# Recognizing an arginine-rich face of an SH3 domain-containing protein

Arginine presents a binding partner with two demands: its charged tip needs water or polar partners, while its flat faces and long stem invite packing. This site combined many arginines with exposed strands and a proline-rich loop, so charge, hydrogen bonding and shape all had to be accommodated together. The target was a histone acetyltransferase Rv0428c-like SH3 domain-containing protein from Actinomycetes, possibly one domain of the full protein, and the binder was a 94-residue minibinder.

Target sequence: MAADARTGGPYAREAGPGDSGVRVTLRYRLPDGRATDVLGVLESWADGSVVVRRRDDTCVTVDEPTVLAVRRIPPPPVRR

Starting binder: MRRRRRRIARELSRIFKRFARNYGINIYLSFDLEDGEGYFILYDNNGTPFNYAYIYFEDYDVYIFVSYKDERLIYLLARELRKRFRRIRFYIEQ

All structures were predicted, and their effects on binding were computed rather than measured. Each candidate was made by mutating the running best binder and was then compared with it.

## 1. p.Asn26Phe and p.Asp32Glu

Once p.Asn26Phe and p.Asp32Glu were introduced, the predicted interaction weakened, and both were discarded. In the binder's first strand, Asp32 had packed against target Val38 and Leu39, hydrogen-bonded to the Leu39 backbone and formed a salt bridge with target Arg54. Glu32 kept only the Leu39 packing, suggesting that an extra methylene misplaced the carboxylate. Binder Asp35 switched its salt bridge from target Arg55 to Arg54, while Phe26 merely grazed target Pro10.

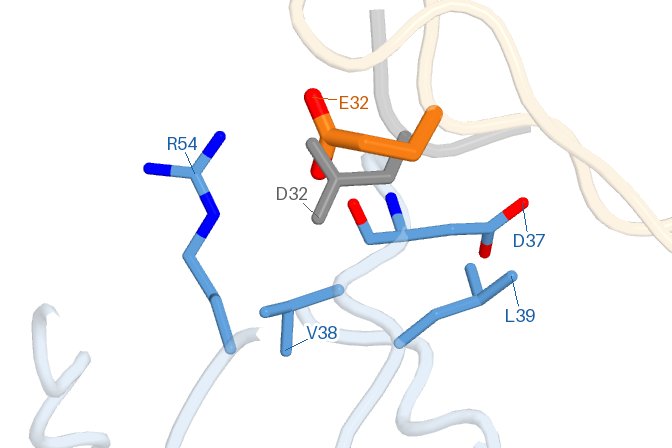
The p.Asp32Glu site with target Asp37, Val38, Leu39 and Arg54, showing the old side chain in gray, the new in orange and target residues in blue. Each close-up shows one of several predicted models, with close polar atoms joined by dashes; the description keeps to bonds found in a majority of the models.

## 2. p.Ile27Ala and p.Tyr54Val

Modelling of p.Ile27Ala with p.Tyr54Val placed the pair below the running best. Binder Tyr54, in the third strand, had lain against target Pro76 and Pro77, a common pairing of aromatic and proline rings. The smaller valine reached only Pro77, and Ala27 lost the isoleucine's faint contact with target Thr7. Reduced proline coverage may have contributed, although the mutations were not separated.

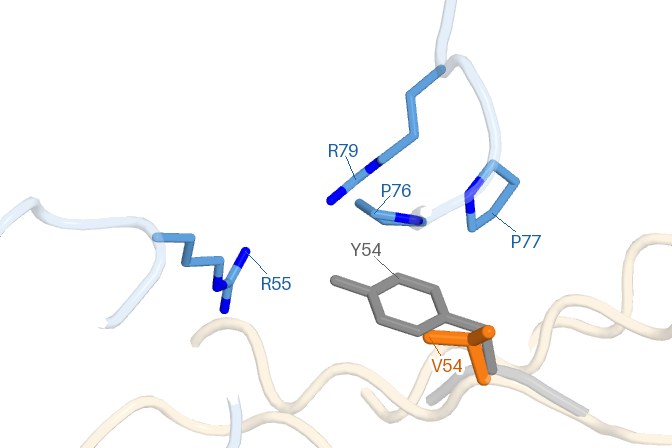
The p.Tyr54Val site with target Arg55, Pro76, Pro77 and Arg79.

## 3. p.Ile27Phe and p.Tyr54Met

Here is what p.Ile27Phe and p.Tyr54Met did: they lowered predicted affinity. Binder Met54 reached both prolines, so coverage alone was not enough for this pair, and Phe27 made no lasting contact. As in the previous candidate, binder Tyr39 lost its hydrogen bond to the backbone of target Pro75. Either mutation might have disturbed that neighborhood.

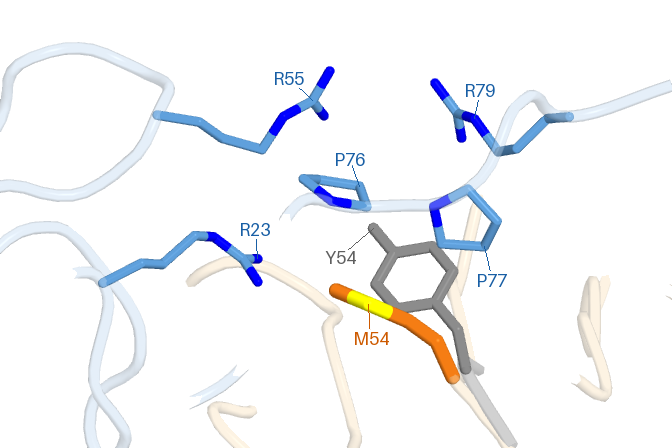
The p.Tyr54Met site with target Arg55, Pro76, Pro77 and Arg79.

## 4. p.Ile27Leu and p.Tyr39Arg

For p.Ile27Leu with p.Tyr39Arg, the computed verdict was strongly unfavorable, and no reliable binding arrangement emerged. In the binder's second strand, Tyr39 had packed against target Leu39, Ile73 and Pro74 and hydrogen-bonded to the backbone of Pro74 and Pro75. A cation would plausibly suit this nonpolar patch among arginines poorly, though a contribution from Leu27 could not be excluded.

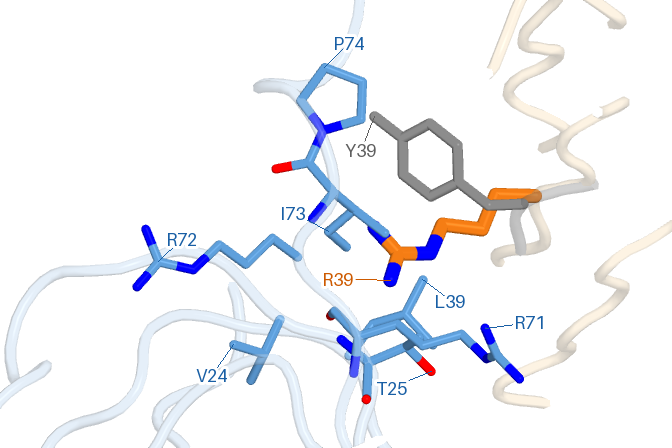
The p.Tyr39Arg variant overlaid on the earlier pose, with target Leu39, Arg71, Ile73 and Pro74.

## 5. p.Phe65Tyr

Per the model, p.Phe65Tyr probably left affinity about the same. Both rings, at this position in the binder's fourth strand, packed against target Pro77 and Arg79, and the added hydroxyl found no target partner. The starting design remained the running best.

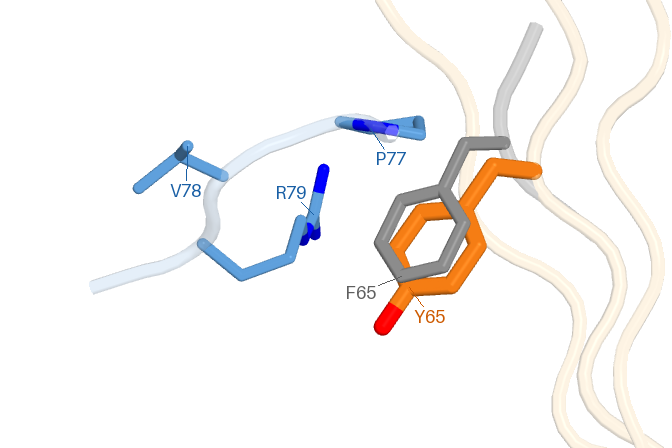
The p.Phe65Tyr site with target Pro77, Val78 and Arg79.

## 6. p.Gly36Ser and p.Tyr54Trp

With p.Gly36Ser and p.Tyr54Trp in place, the modelled interaction weakened. Binder Trp54 still covered both prolines, but Ser36 lost the glycine's light touch on target Arg55. Neighboring binder Asp35 also lost its packing, backbone hydrogen bond and salt bridge with that arginine. Glycine may have allowed a backbone shape that serine disfavored, although the tryptophan could also have been responsible.

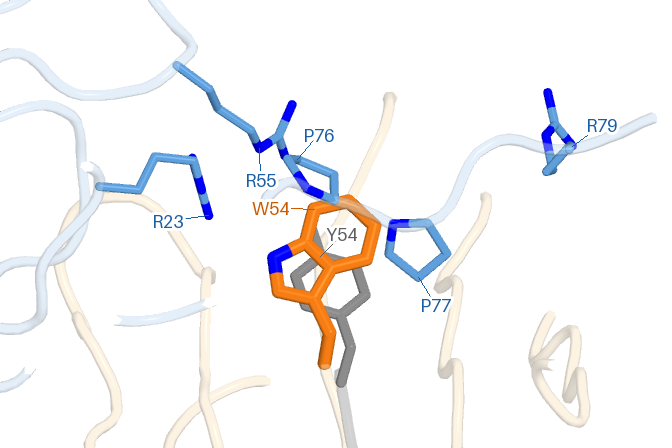
The p.Tyr54Trp site with target Arg55, Pro76, Pro77 and Arg79.

## 7. p.Tyr56Glu and p.Phe65Tyr

Prediction placed p.Tyr56Glu with p.Phe65Tyr above the running best, and both were carried forward. Binder Tyr56, in the third strand, had packed against and hydrogen-bonded to target Arg79. Glu56 instead formed salt bridges with both Arg79 and target Arg55, also packing against the latter. Because p.Phe65Tyr alone had been neutral, and its contacts were again unchanged, the gain probably came from placing a carboxylate between two cations.

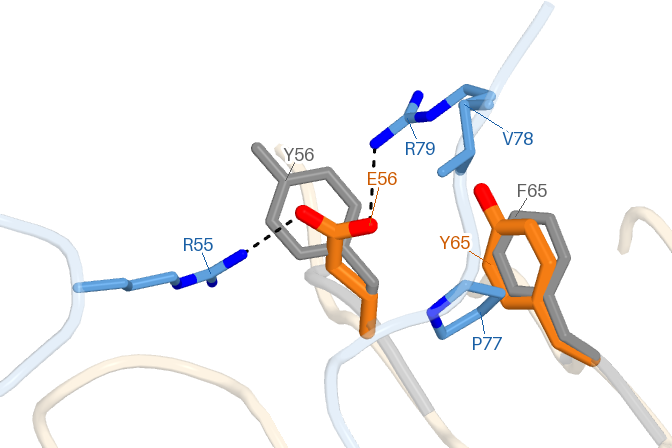
The p.Tyr56Glu and p.Phe65Tyr sites with target Arg55, Pro77, Val78 and Arg79.

## 8. p.Tyr28Arg, p.Tyr54Leu and p.Phe57Thr

Together, p.Tyr28Arg, p.Tyr54Leu and p.Phe57Thr sharply lowered predicted affinity, leaving the binder without a dependable placement. Binder Tyr28 had packed against target Arg27 and Arg71 and hydrogen-bonded to Arg27, so an arginine there would be expected to meet repulsion. However, the binder also lost its ring beside the prolines and Phe57, which had no stable target contact. The cost could not be apportioned.

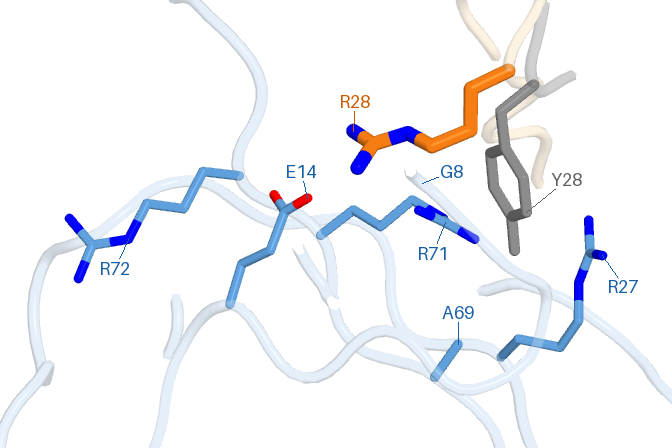
The p.Tyr28Arg variant overlaid on the earlier pose, with target Glu14, Arg27 and Arg71.

## 9. p.Leu29Ala

Looking at p.Leu29Ala, the predicted verdict was favorable, and the mutation joined the running best. This first-strand position hydrogen-bonded to target Arg27 through its backbone both before and after. Farther away, binder Gly36 gained a backbone hydrogen bond to target Arg55. The smaller side chain may have let the binder's sheet settle differently, but local contacts did not explain the gain.

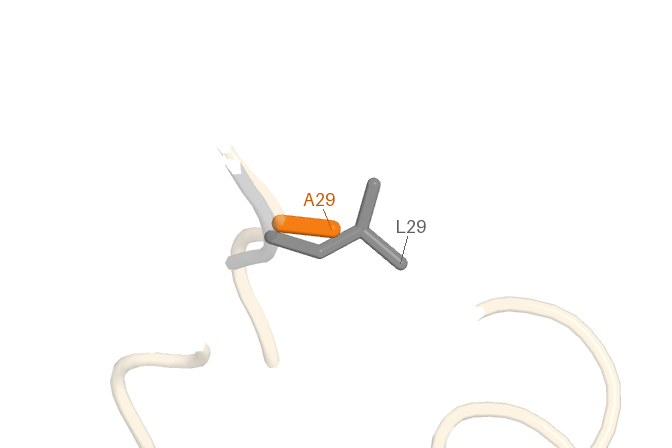
The p.Leu29Ala site, with no target residue near enough to be drawn.

## 10. p.Tyr28Trp and p.Asp35Tyr

According to the model, p.Tyr28Trp with p.Asp35Tyr probably made little difference to affinity, and neither was kept. Binder Trp28 retained the packing on target Arg27 and Arg71 and reached target Pro10, but lost the hydrogen bond. In the binder's loop, Tyr35 packed against target Arg54, Arg55 and Asp56. It removed a like-charge approach to Asp56 while surrendering the salt bridge and backbone hydrogen bond to Arg55. Gains and losses may have cancelled.

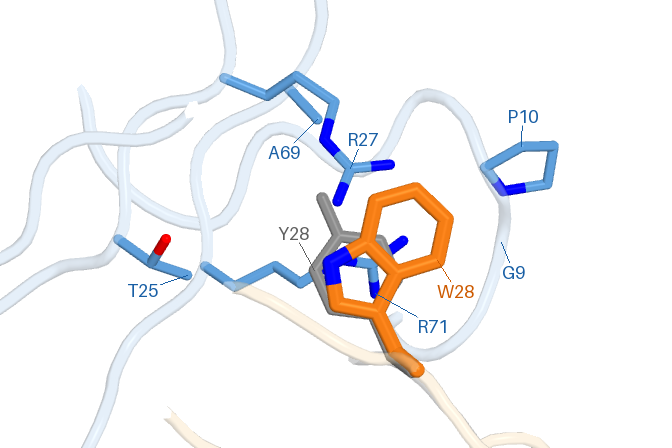
The p.Tyr28Trp site with target Pro10, Thr25, Arg27 and Arg71.

## 11. p.Phe57Asn

Once p.Phe57Asn was introduced, the computed interaction weakened. Binder Phe57 had only brushed target Arg55, and asparagine made no persistent contact. Yet binder Gly36 lost its hydrogen bond to Arg55, and binder Tyr39 its packing on target Leu39. The phenylalanine may therefore have supported the interface from within the binder.

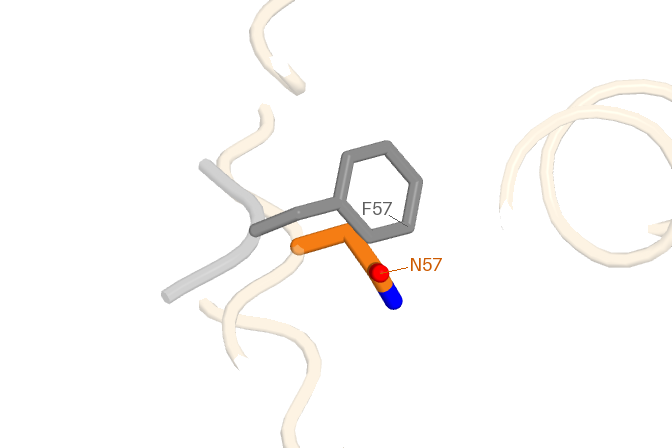
The p.Phe57Asn site, shown without target residues because none lay close enough.

## 12. p.Ile25Val, p.Asp35Thr and p.Ile41Leu

Modelling of p.Ile25Val, p.Asp35Thr and p.Ile41Leu put the combination above the running best, and all three were retained. Binder Thr35 gave up the salt bridge to target Arg55 but kept the backbone hydrogen bond. It packed against target Arg54, Arg55 and Asp56 without the aspartate's like-charge conflict.

In the binder's second strand, Leu41 added packing on target Ile73 to the existing contact with Arg71, and nearby Tyr43 gained a hydrogen bond to target Glu14. Binder position 25 stayed clear of the target. Relieved repulsion and broader packing were both plausible causes, but no mutation was isolated.

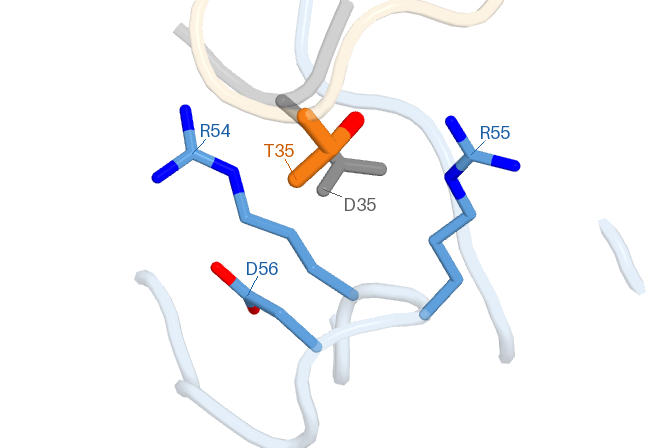
The p.Asp35Thr site with target Arg54, Arg55 and Asp56.

## 13. p.Ser30Ala and p.Glu34Asp

Here is what p.Ser30Ala and p.Glu34Asp did: they reduced expected affinity. Binder Ser30 had hydrogen-bonded to target Thr25 and Asp37, whereas alanine could only pack against them. Binder Asp34 traded packing on target Arg54 for a salt bridge, and binder Tyr43 lost its bond to target Glu14. The new ion pair apparently did not offset these losses.

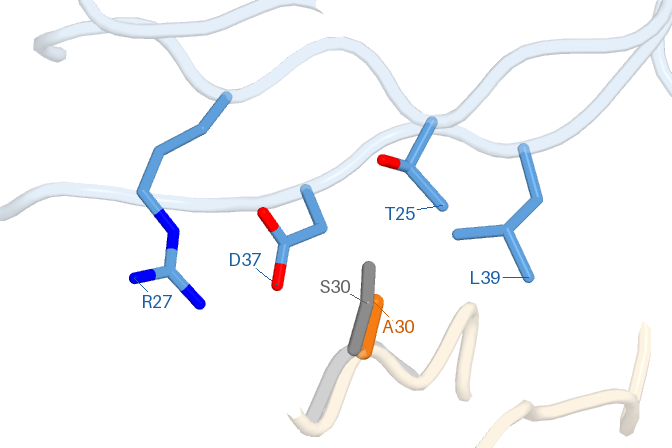
The p.Ser30Ala site with target Thr25, Arg27, Asp37 and Leu39.

## 14. p.Ala29Glu, p.Asp32Ile and p.Thr35Trp

For p.Ala29Glu, p.Asp32Ile and p.Thr35Trp, the modelled verdict was strongly unfavorable, with no trustworthy pose. Binder Ile32 could not reproduce the aspartate's bonds to target Arg54 and the Leu39 backbone. Glu29 might have introduced charge into the binder's interior, and Trp35 added bulk, although tyrosine had been tolerated there in another pairing. Any of these could have contributed.

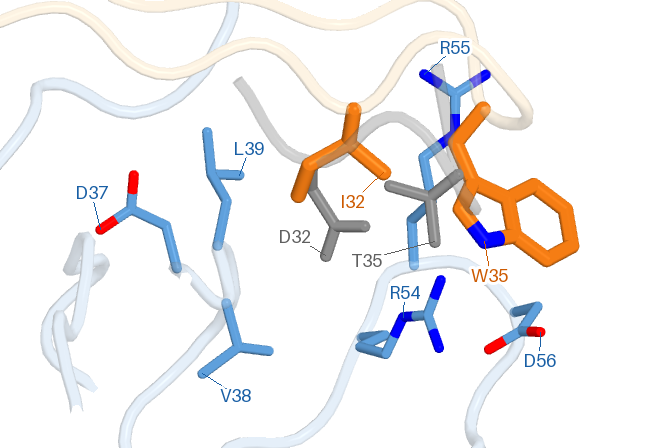
The p.Thr35Trp and p.Asp32Ile sites with target Val38, Leu39, Arg54, Arg55 and Asp56.

## 15. p.Gly36Pro

Per the model, p.Gly36Pro probably lowered affinity. The backbone hydrogen bonds from binder positions 35 and 36 to target Arg55 both disappeared, as did the packing of binder Glu56 against it. Proline restricts the backbone and lacks an amide hydrogen. Together with the earlier serine candidate, this suggested that the start of the second strand depended on glycine's conformational freedom.

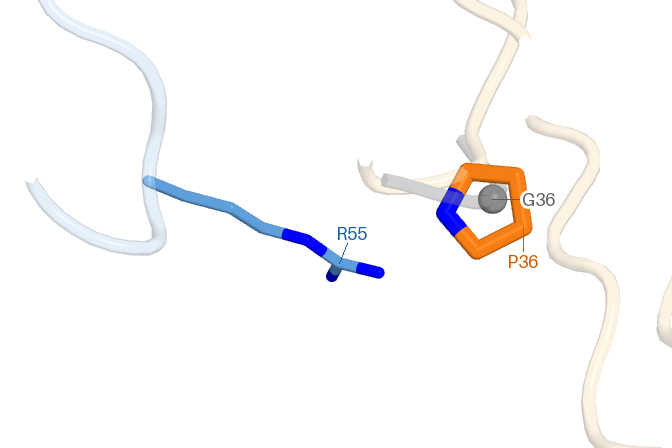
The p.Gly36Pro site with target Arg55.

## 16. p.Glu37Lys

Once p.Glu37Lys was introduced, the predicted interaction weakened drastically, and the binder could no longer be placed with confidence. Binder Glu37, in the second strand, had formed a salt bridge with target Arg23 and packed against target Leu39 and Arg55. Charge reversal presumably replaced attraction with repulsion from both arginines.

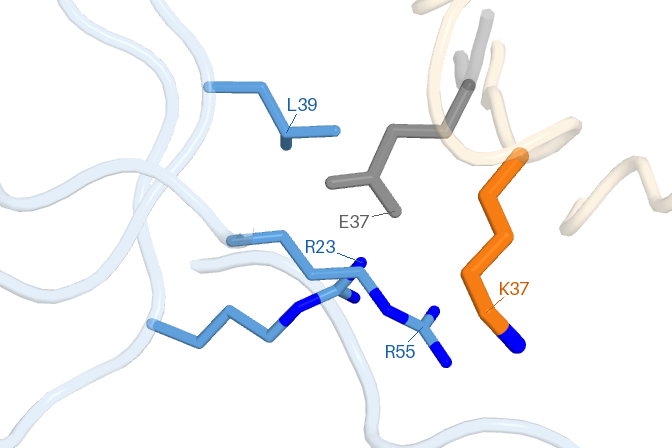
The p.Glu37Lys site with target Arg23, Leu39 and Arg55.

## 17. p.Thr35Gln

Prediction placed p.Thr35Gln about level with the running best, and threonine was kept. Binder Gln35 preserved the threonine's contacts and added hydrogen bonds to the side chain and backbone of target Asp56. Meanwhile, binder Asp32 lost its hydrogen bond and packing with target Leu39, which may have offset the additions.

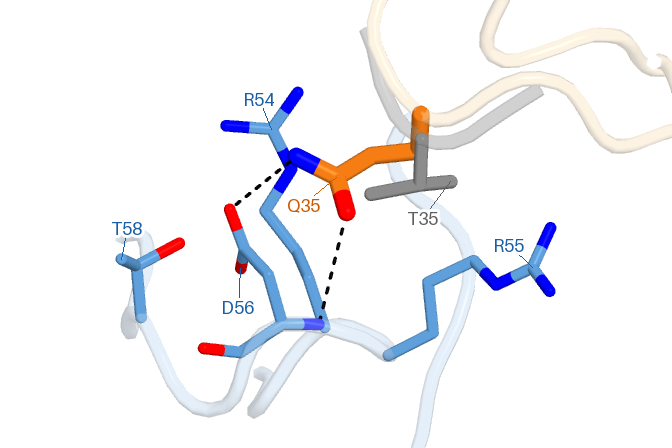
The p.Thr35Gln site with target Arg54, Arg55, Asp56 and Thr58.

## The resulting binder

Candidate 12 was the best overall, with a confidently modelled interface and far better predicted binding than the start. It carried p.Ile25Val, p.Leu29Ala, p.Asp35Thr, p.Ile41Leu, p.Tyr56Glu and p.Phe65Tyr.

Final binder: MRRRRRRIARELSRIFKRFARNYGVNIYASFDLETGEGYFLLYDNNGTPFNYAYIEFEDYDVYIYVSYKDERLIYLLARELRKRFRRIRFYIEQ

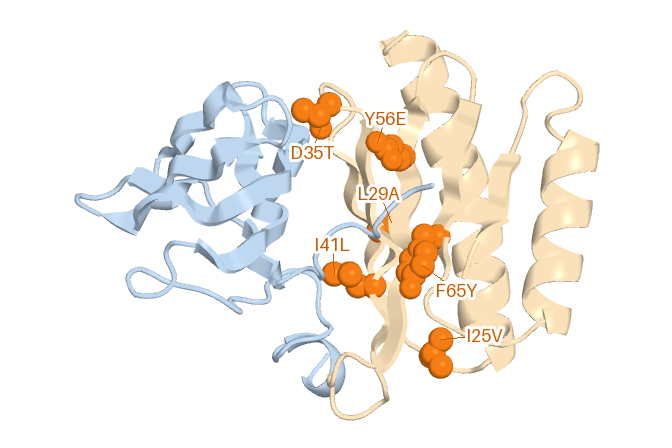
The whole final complex, with the target in pale blue, the binder in pale orange and side chains differing from the start as orange spheres.

## What this target asked of a binder

The predictions favored precisely placed carboxylates: binder Glu37 facing target Arg23, binder Glu56 between target Arg55 and Arg79, and the short binder Asp32 beside target Arg54. At binder position 35, near target Asp56, an uncharged threonine or glutamine served comparably.

They also favored aromatic binder residues at position 28 against target Arg27 and Arg71, and at positions 39, 54 and 65 along the proline-rich loop. Every replacement of Tyr54 fared worse, though always alongside other mutations. The best binder also offered the Ser30 hydroxyl to target Thr25 and Asp37, and nonpolar Leu41 to target Arg71 and Ile73. The binder's small Ala29, flexible Gly36 and bulky Phe57 appeared to help by shaping its backbone.

The clearest thing to avoid was positive charge facing the arginines, shown directly at binder position 37 and suggested at 28 and 39. The predictions also disfavored replacing Gly36, and combinations that stripped the hydrogen bonds from Ser30 or Asp32.